# Side-chain replacements in a minibinder against an ArsR-type helix-turn-helix protein

The binder covers an arginine-rich surface of helices and neighbouring strands on an HTH arsR-type domain-containing protein from the Terrabacteria group. All structures and outcomes here are model predictions, and experiments might show different effects on binding.

Target sequence: MEVEPGVAAAAELFKILGSEPRLTLLRFIRTAPSTVGTIADATGMSQPLVSQHLRTLRQAGLVAATRSGKEMTYRLSDDHVAHVIDDAIAHTQEPRTAASAHPPQTTTEHHRTKDTP

Starting binder, 92 residues: MKSVKELKEEYTARFKKVIARNEEKAAYYDPLLENGEEVSPEGLAFDTTFNRAFELYWDLNDMYREGAPREEIEDLLEEMDEALDKLEELAQ

Modelled complex:
């Protein structure tokens, strides 16, 4: 079976998203489109670092910008990226459940359903 | 007098050439900034200018697509000349 092209592209997306500074930046601009200066002030990053991250994100198609005077205001490109980020964060904050706490089951485990903790 | 389309094509080609010549230098400085490591004033000037050139290039594409007035595009191209000239100077 051939390699699935969508999987390779998704893997690259997750590599780009797998940066805590870039996730922090993306979450901030999701709430309001922002300039480099505003992002830097809000996140505590230096303006050169913010600019570097925005370049990376824009090259990957994850953010878009609109010019106002000599400044650029950055926003997320579309709702898909926003949903991926929201779902990932929600997943990491879910309470553990009995299903989530159990190890993967094998056919043998099965074996015995009447054991009470 | 070159058309807006010809100017955009010319500056796109120049941008791509200058960026390609500077990609290794950018790959050296980018992780230093990301990791909070000390970068020389020359390295900061390079990184700032490299990022500025990308910003101007994408802005050119947006302005062209949206039909911005020629005068505004020409003002942007002056900024692109300054950034690309500086990258070429820093490469020497």
């Amino acid at each position: 079976m051939e390699v699935e092209p969508g999987v390779a592209a998704a893997a690259e997306l997750f590599k780009i998203l797998g940066s805590e500074p870039r996730l922090t930046l993306l979450r901030f601009i999701r709430t309001a489109p922002s300039t480099v200066g505003t992002i830097a002030d809000a996140t505590g990053m230096s303006q050169p670092l913010v600019s570097q991250h925005l370049r990376t994100l824009r090259q990957a198609g994850l953010v878009a910008a609109t010019r106002s005077g000599k400044e650029m205001t950055y926003r997320l490109s579309d709702d898909h990226v926003a949903h991926v980020i929201d779902d990932a964060i929600a997943h990491t904050q879910e309470p553990r459940t009995a299903a989530s706490a159990h190890p993967p089951q094998t056919t043998t485990e099965h074996h015995r359903t009447k054991d009470t903790p | 007098m070159k058309s807006v389309k010809e100017l955009k094509e010319e500056y796109t080609a120049r941008f791509k050439k200058v960026i390609a010549r500077n990609e290794e230098k950018a790959a050296y400085y980018d992780p230093l900034l990301e990791n909070g490591e000390e970068v020389s004033p020359e390295g900061l000037a390079f990184d700032t200018t490299f990022n500025r050139a990308f910003e101007l290039y994408w802005d050119l594409n947006d302005m062209y697509r949206e039909g911005a007035p020629r005068e505004e595009i020409e003002d942007l191209l002056e900024e692109m000349d300054e950034a690309l000239d500086k990258l070429e100077e820093l490469a020497q």

The binder's second helix lies against target S51, R55, R58, Q59, R67, M72 and Y74. Its first helix reaches target R22, Q52, H53 and R55, and its third meets target R67 and K70. Each mutant is made from the best design so far and compared with it.

## L44I

Binder L44, in the second helix, has no steady contact with the target. With isoleucine there, the mutant performs about equally in silico and is set aside. I44 rests against target P48, to no evident advantage.

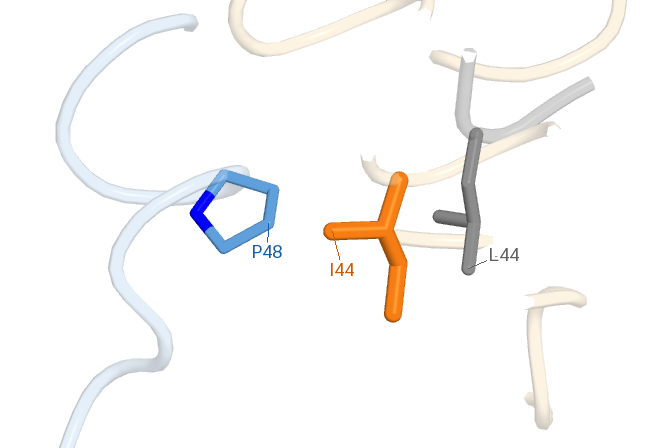
L44I beside target P48, with the old side chain gray, the new one orange and target residues blue, as in all close-ups. Throughout, dashed lines are the polar contacts of just the one model drawn; the text goes by what most predictions agree on, which may be fewer bonds.

## L33F+N51M+D59E+L76I

Binder N51 touches target S51 and hydrogen-bonds to target R55, while binder D59 meets target M72 and forms a salt bridge with R67. Binder L33 grazes target L49 and Q52, and binder L76 grazes R67. The mutant underperforms in silico and cannot be placed reliably on the target. Methionine's lack of an amide for hydrogen bonding may contribute, but no replacement is isolated.

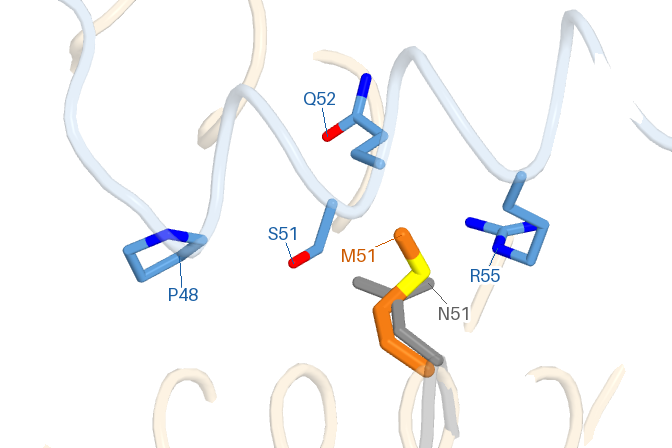
N51M, overlaid on the earlier pose, near target P48, S51, Q52 and R55.

## E34D

In the first helix, binder E34 pairs with target R22 and lies against H53. Shortening it to aspartate yields a mutant that underperforms in silico. Its binding geometry is uncertain, so contacts offer no explanation, although aspartate is generally less favourable in helices.

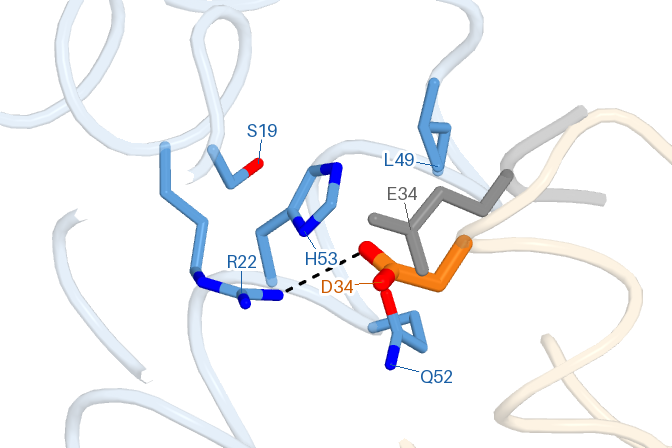
E34D near target R22, Q52 and H53.

## D47S

Binder D47, in the second helix, only brushes target P48. The serine mutant outperforms in silico and becomes the best design so far. S47 makes no steady contact itself. However, binder N51 now touches target Q52 and binder R52 hydrogen-bonds to the backbone of target K70, while binder F54 leaves target Q59. The benefit may come from this resettling of the helix.

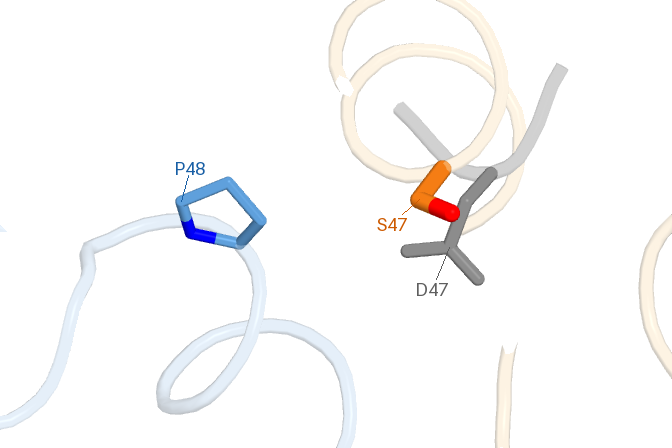
D47S beside target P48.

## R52D+F54D+E55Y+D59V

Binder R52 bonds to the target K70 backbone, close to the like charge of R67, and binder F54 lies on target R55. Binder E55 touches target M72 and hydrogen-bonds to Y74, and binder D59 pairs with R67. In silico, the mutant underperforms by a wide margin. No dependable complex emerges, perhaps because so much of the central helix changes at once.

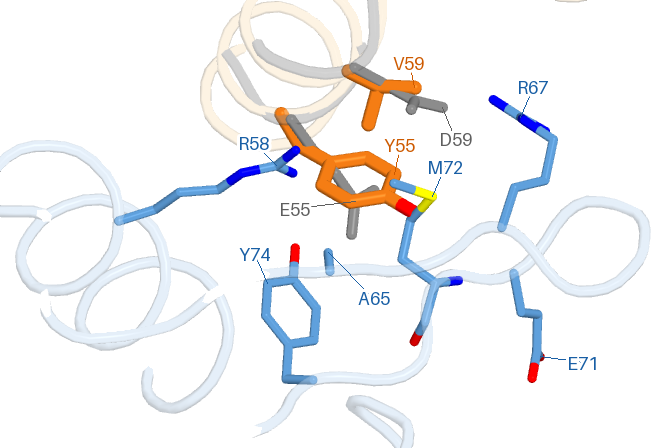
E55Y+D59V, overlaid on the earlier pose, near target R58, R67, M72 and Y74.

## N51H

Binder N51 hydrogen-bonds to target R55 and the P48 backbone, and touches target S51 and Q52. Histidine here underperforms severely in silico, leaving the binder's placement unresolved. The larger ring probably cannot reproduce the small amide's hydrogen bonding.

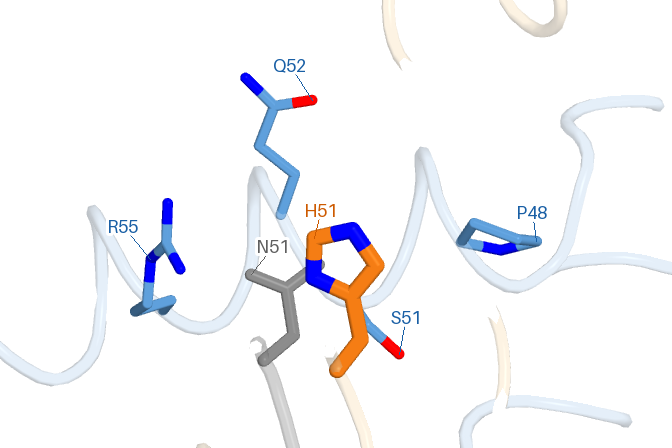
N51H near target P48, S51, Q52 and R55.

## E34T

Binder E34 now hydrogen-bonds to target Q52, besides contacting R22 and H53. The threonine mutant is about level with its parent in silico and is not kept. T34 retains only the bond to Q52. The R22 salt bridge thus appears dispensable, and its loss alone would not explain E34D.

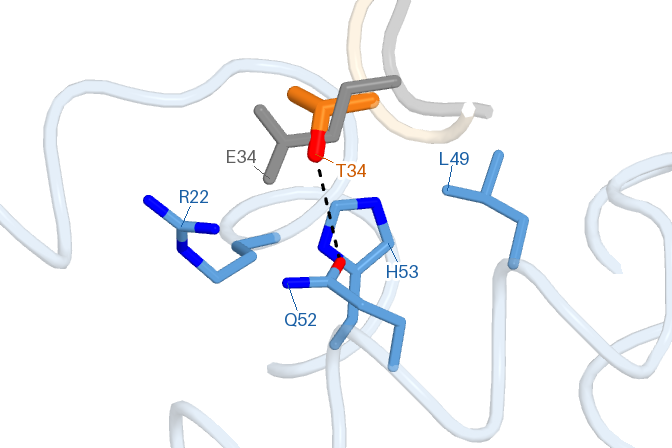
E34T near target R22, Q52 and H53.

## F50Y+L56F+D59Q+E79G

Binder F50 lies on target R55, and binder L56 skims R67. Binder D59 and E79 both form salt bridges with R67, and touch target M72 and K70 respectively. Together, the replacements underperform in silico. Y50 stays on R55 and Q59 on M72, but F56 and G79 make no steady contact. Leaving R67 without an acidic partner may be costly, and glycine may weaken the third helix.

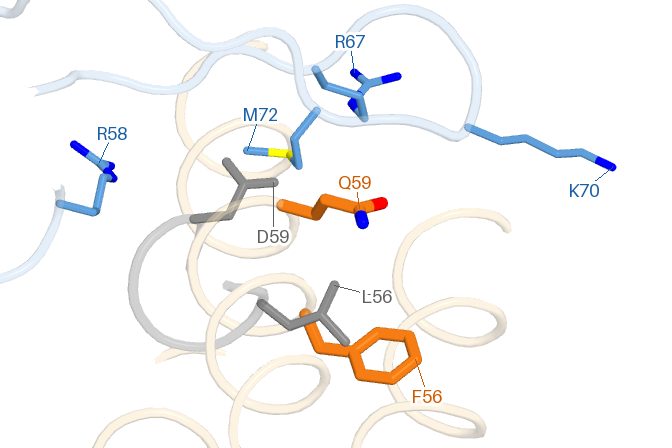
D59Q+L56F near target R58, R67, K70 and M72.

## D59Q

Here only binder D59, which pairs with target R67 and touches M72, is replaced. This mutant outperforms in silico and is carried forward. The glutamine rests against both target residues, and binder L76 closes onto R67, although binder N51 loses target Q52. A longer, neutral side chain seems to suit this spot while binder E79 still supplies a countercharge. The previous setback therefore probably involves the other replacements.

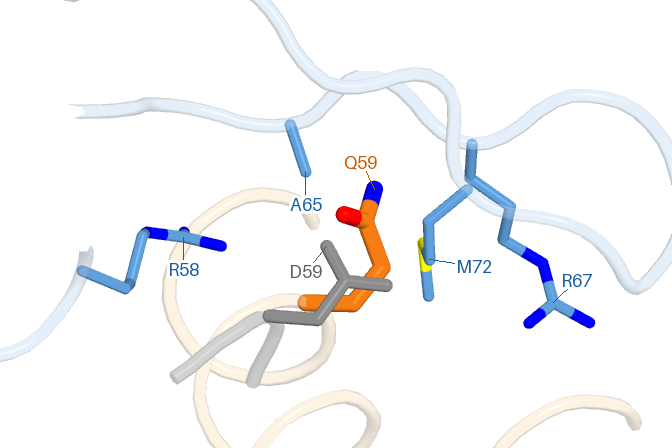
D59Q near target R58, A65, R67 and M72.

## L33D

Binder L33, in the first helix, now rests on target P48. Aspartate underperforms heavily in silico, with no trustworthy docking arrangement. A charged group is probably a poor substitute for leucine against the nonpolar proline ring.

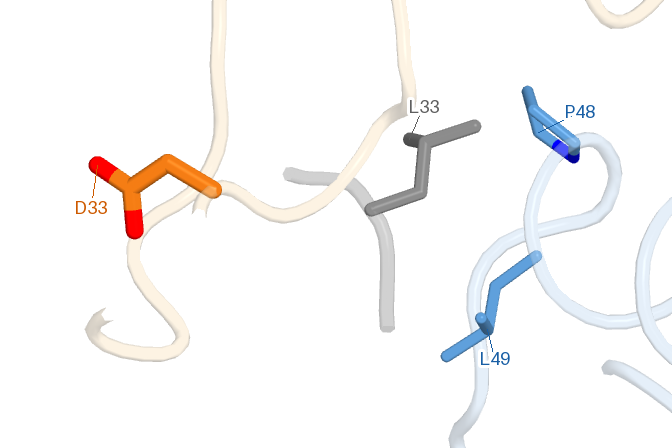
L33D, overlaid on the earlier pose, near target P48 and L49.

## L33A+E34W+F54R+E79S

Binder L33 covers target P48, E34 contacts target R22 and H53, F54 lies on target R55, and E79 contacts target R67 and K70. The combination greatly underperforms in silico, and its orientation on the target is uncertain. Plausible causes, not separable here, include reduced nonpolar contact, a positive charge facing R55 and the loss of R67's acidic partner.

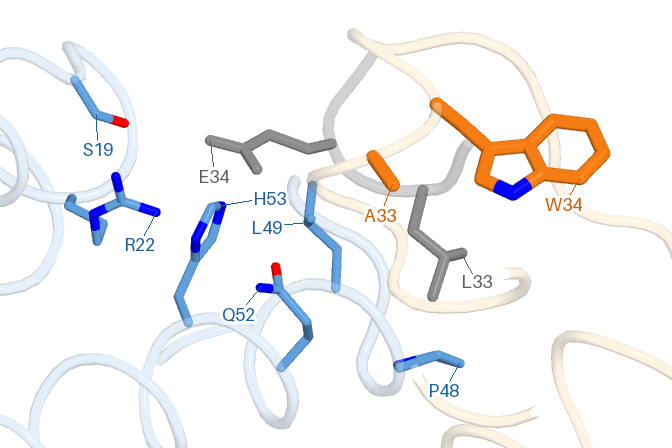
E34W+L33A, overlaid on the earlier pose, near target R22, P48, Q52 and H53.

## N51H+E55D+L56Y+L76Y

Binder N51 hydrogen-bonds to target R55, and binder E55 bonds to target Y74 while touching M72. Binder L76 lies on target R67, which L56 only skims. This mutant also underperforms substantially in silico. H51 touches target S51, Q52 and R55 without the hydrogen bond, and D55 keeps Y74 but loses M72. Y76 stays on R67, Y56 has no steady partner, and binder E34 and F50 lose target H53 and R55 respectively. N51H could suffice to explain the decline, given its effect alone.

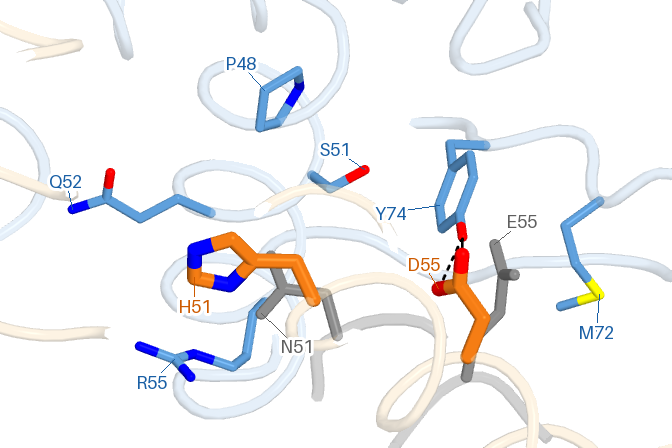
N51H+E55D near target S51, Q52, R55, M72 and Y74.

## D30E+W58F

Binder D30, in the first helix, touches target Q52 and forms a salt bridge with R55. Binder W58, in the second, lies across target R55, R58 and Q59. The pair outperforms in silico, giving a new best design so far. F58 keeps the tryptophan's partners, and E30 keeps its own while adding a backbone hydrogen bond with Q52. Binder E34 and N51 also regain contact with Q52. A longer acid and a smaller ring may seat the binder better, but neither can be credited separately.

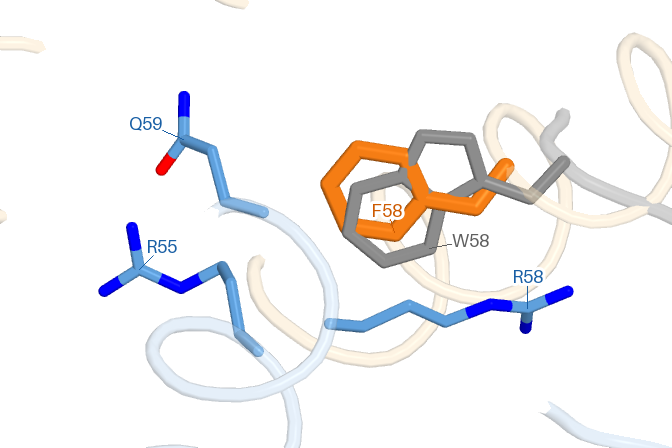
W58F against target R55, R58 and Q59.

## L44N+E55Q+L56F+D75S

Binder L44 now touches target P48, and binder E55 contacts target M72 and Y74. Binder L56 and D75 lie at the fringe, near target R67. In silico, the mutant underperforms sharply. N44 stays on P48, Q55 hydrogen-bonds to target R58 and Y74, F56 takes over M72, and S75 hydrogen-bonds to R67. Binder E79 switches its salt bridge from R67 to K70. Removing acids near this basic surface may outweigh the new hydrogen bonds.

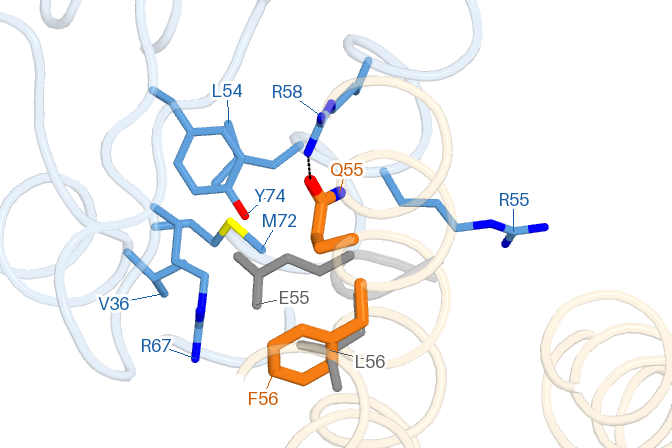
E55Q+L56F near target R58, R67, M72 and Y74.

## E55W

Binder E55 lies against the target's strands, touching M72 and hydrogen-bonding to Y74. Tryptophan underperforms drastically in silico, and no reliable binding mode remains. The bulky, uncharged ring probably disrupts a site that suits glutamate in both length and charge.

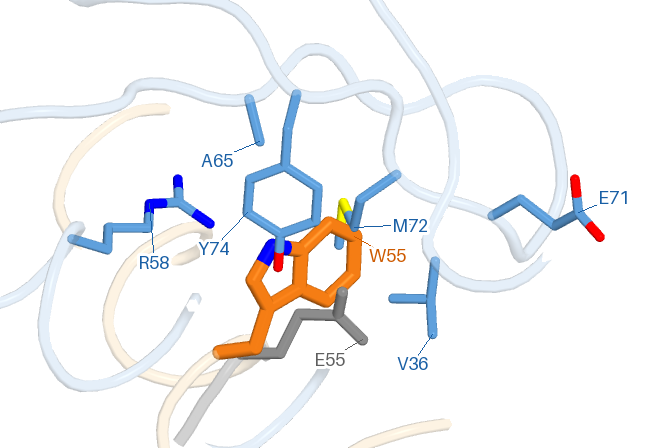
E55W, overlaid on the earlier pose, near target R58, M72 and Y74.

## L76W

Binder L76, in the third helix, rests on target R67. The tryptophan mutant underperforms by a large margin in silico. W76 spreads over target R67, K70 and M72, while binder E79 again trades its R67 salt bridge for K70. The ring may crowd R67 away from its partner, at a cost the extra contact does not repay.

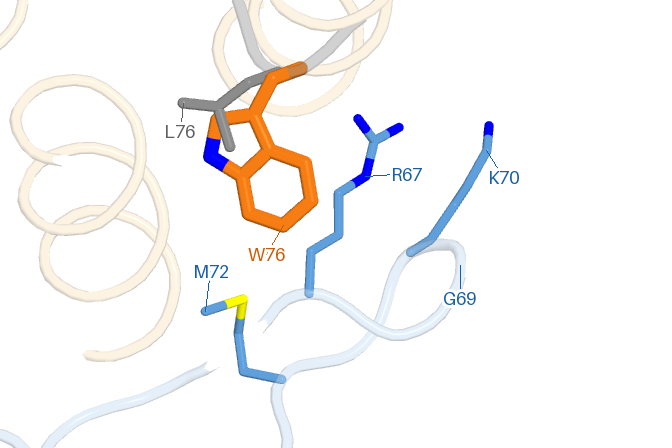
L76W near target R67, K70 and M72.

## L44I+F54Y+E79D+A91S

Binder L44 touches target P48, F54 lies on target R55, and E79 pairs with target R67 while touching K70. Binder A91 has no steady contact. The mutant outperforms in silico and is retained. I44 and Y54 keep their partners, S91 stays clear, and D79 forms salt bridges with both R67 and K70. Binder R52 also no longer sits close to R67. Better charge pairing is a plausible cause, though only L44I was tried alone, and it made little difference in the starting design.

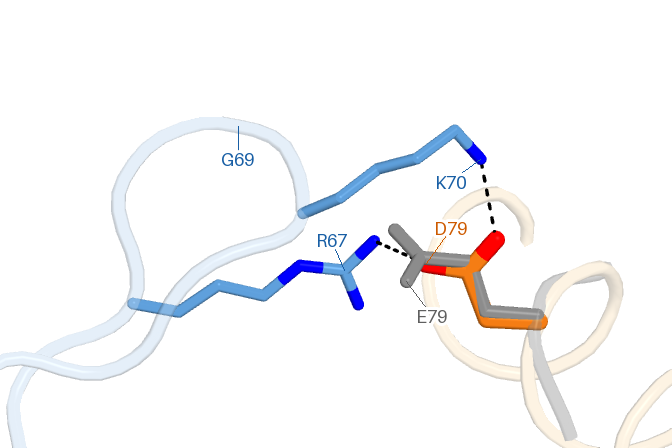
E79D near target R67, G69 and K70.

## The resulting design

The best design overall carries D30E+L44I+D47S+F54Y+W58F+D59Q+E79D+A91S. It far outperforms the starting binder in silico, and its interface is predicted with confidence.

Final sequence: MKSVKELKEEYTARFKKVIARNEEKAAYYEPLLENGEEVSPEGIAFSTTFNRAYELYFQLNDMYREGAPREEIEDLLEDMDEALDKLEELSQ

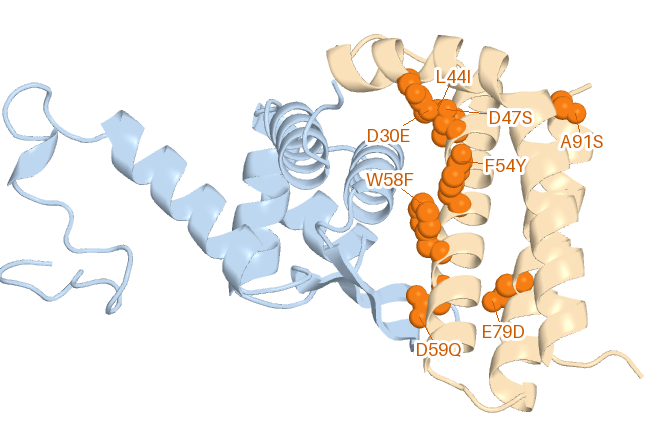
The final complex, with the target pale blue, the binder pale orange and side chains that differ from the start as orange spheres.

## What the predictions favour against this target

Along the target's helices, the predictions favour aliphatic binder residues at 33 and 44 against P48, and a small amide at 51 that hydrogen-bonds to R55. Aromatic rings at binder 54 and 58 cover target R55, with the latter also reaching target R58 and Q59. Acids at binder 30 and 62 pair with target R55 and R58 respectively. Serine is preferred to aspartate at binder 47.

Along the target's strands and loop, they favour glutamate at binder 55 against M72 and Y74, glutamine at 59 against R67 and M72, and leucine at 76 against R67. An acid at binder 79 pairs with target R67 and K70, and binder R52 bonds to the K70 backbone.

The predictions disfavour aspartate at binder 33 or 34, histidine at 51, and tryptophan at 55 or 76. Mutants that leave target R67 without a salt bridge also fare poorly, even when they add other contacts.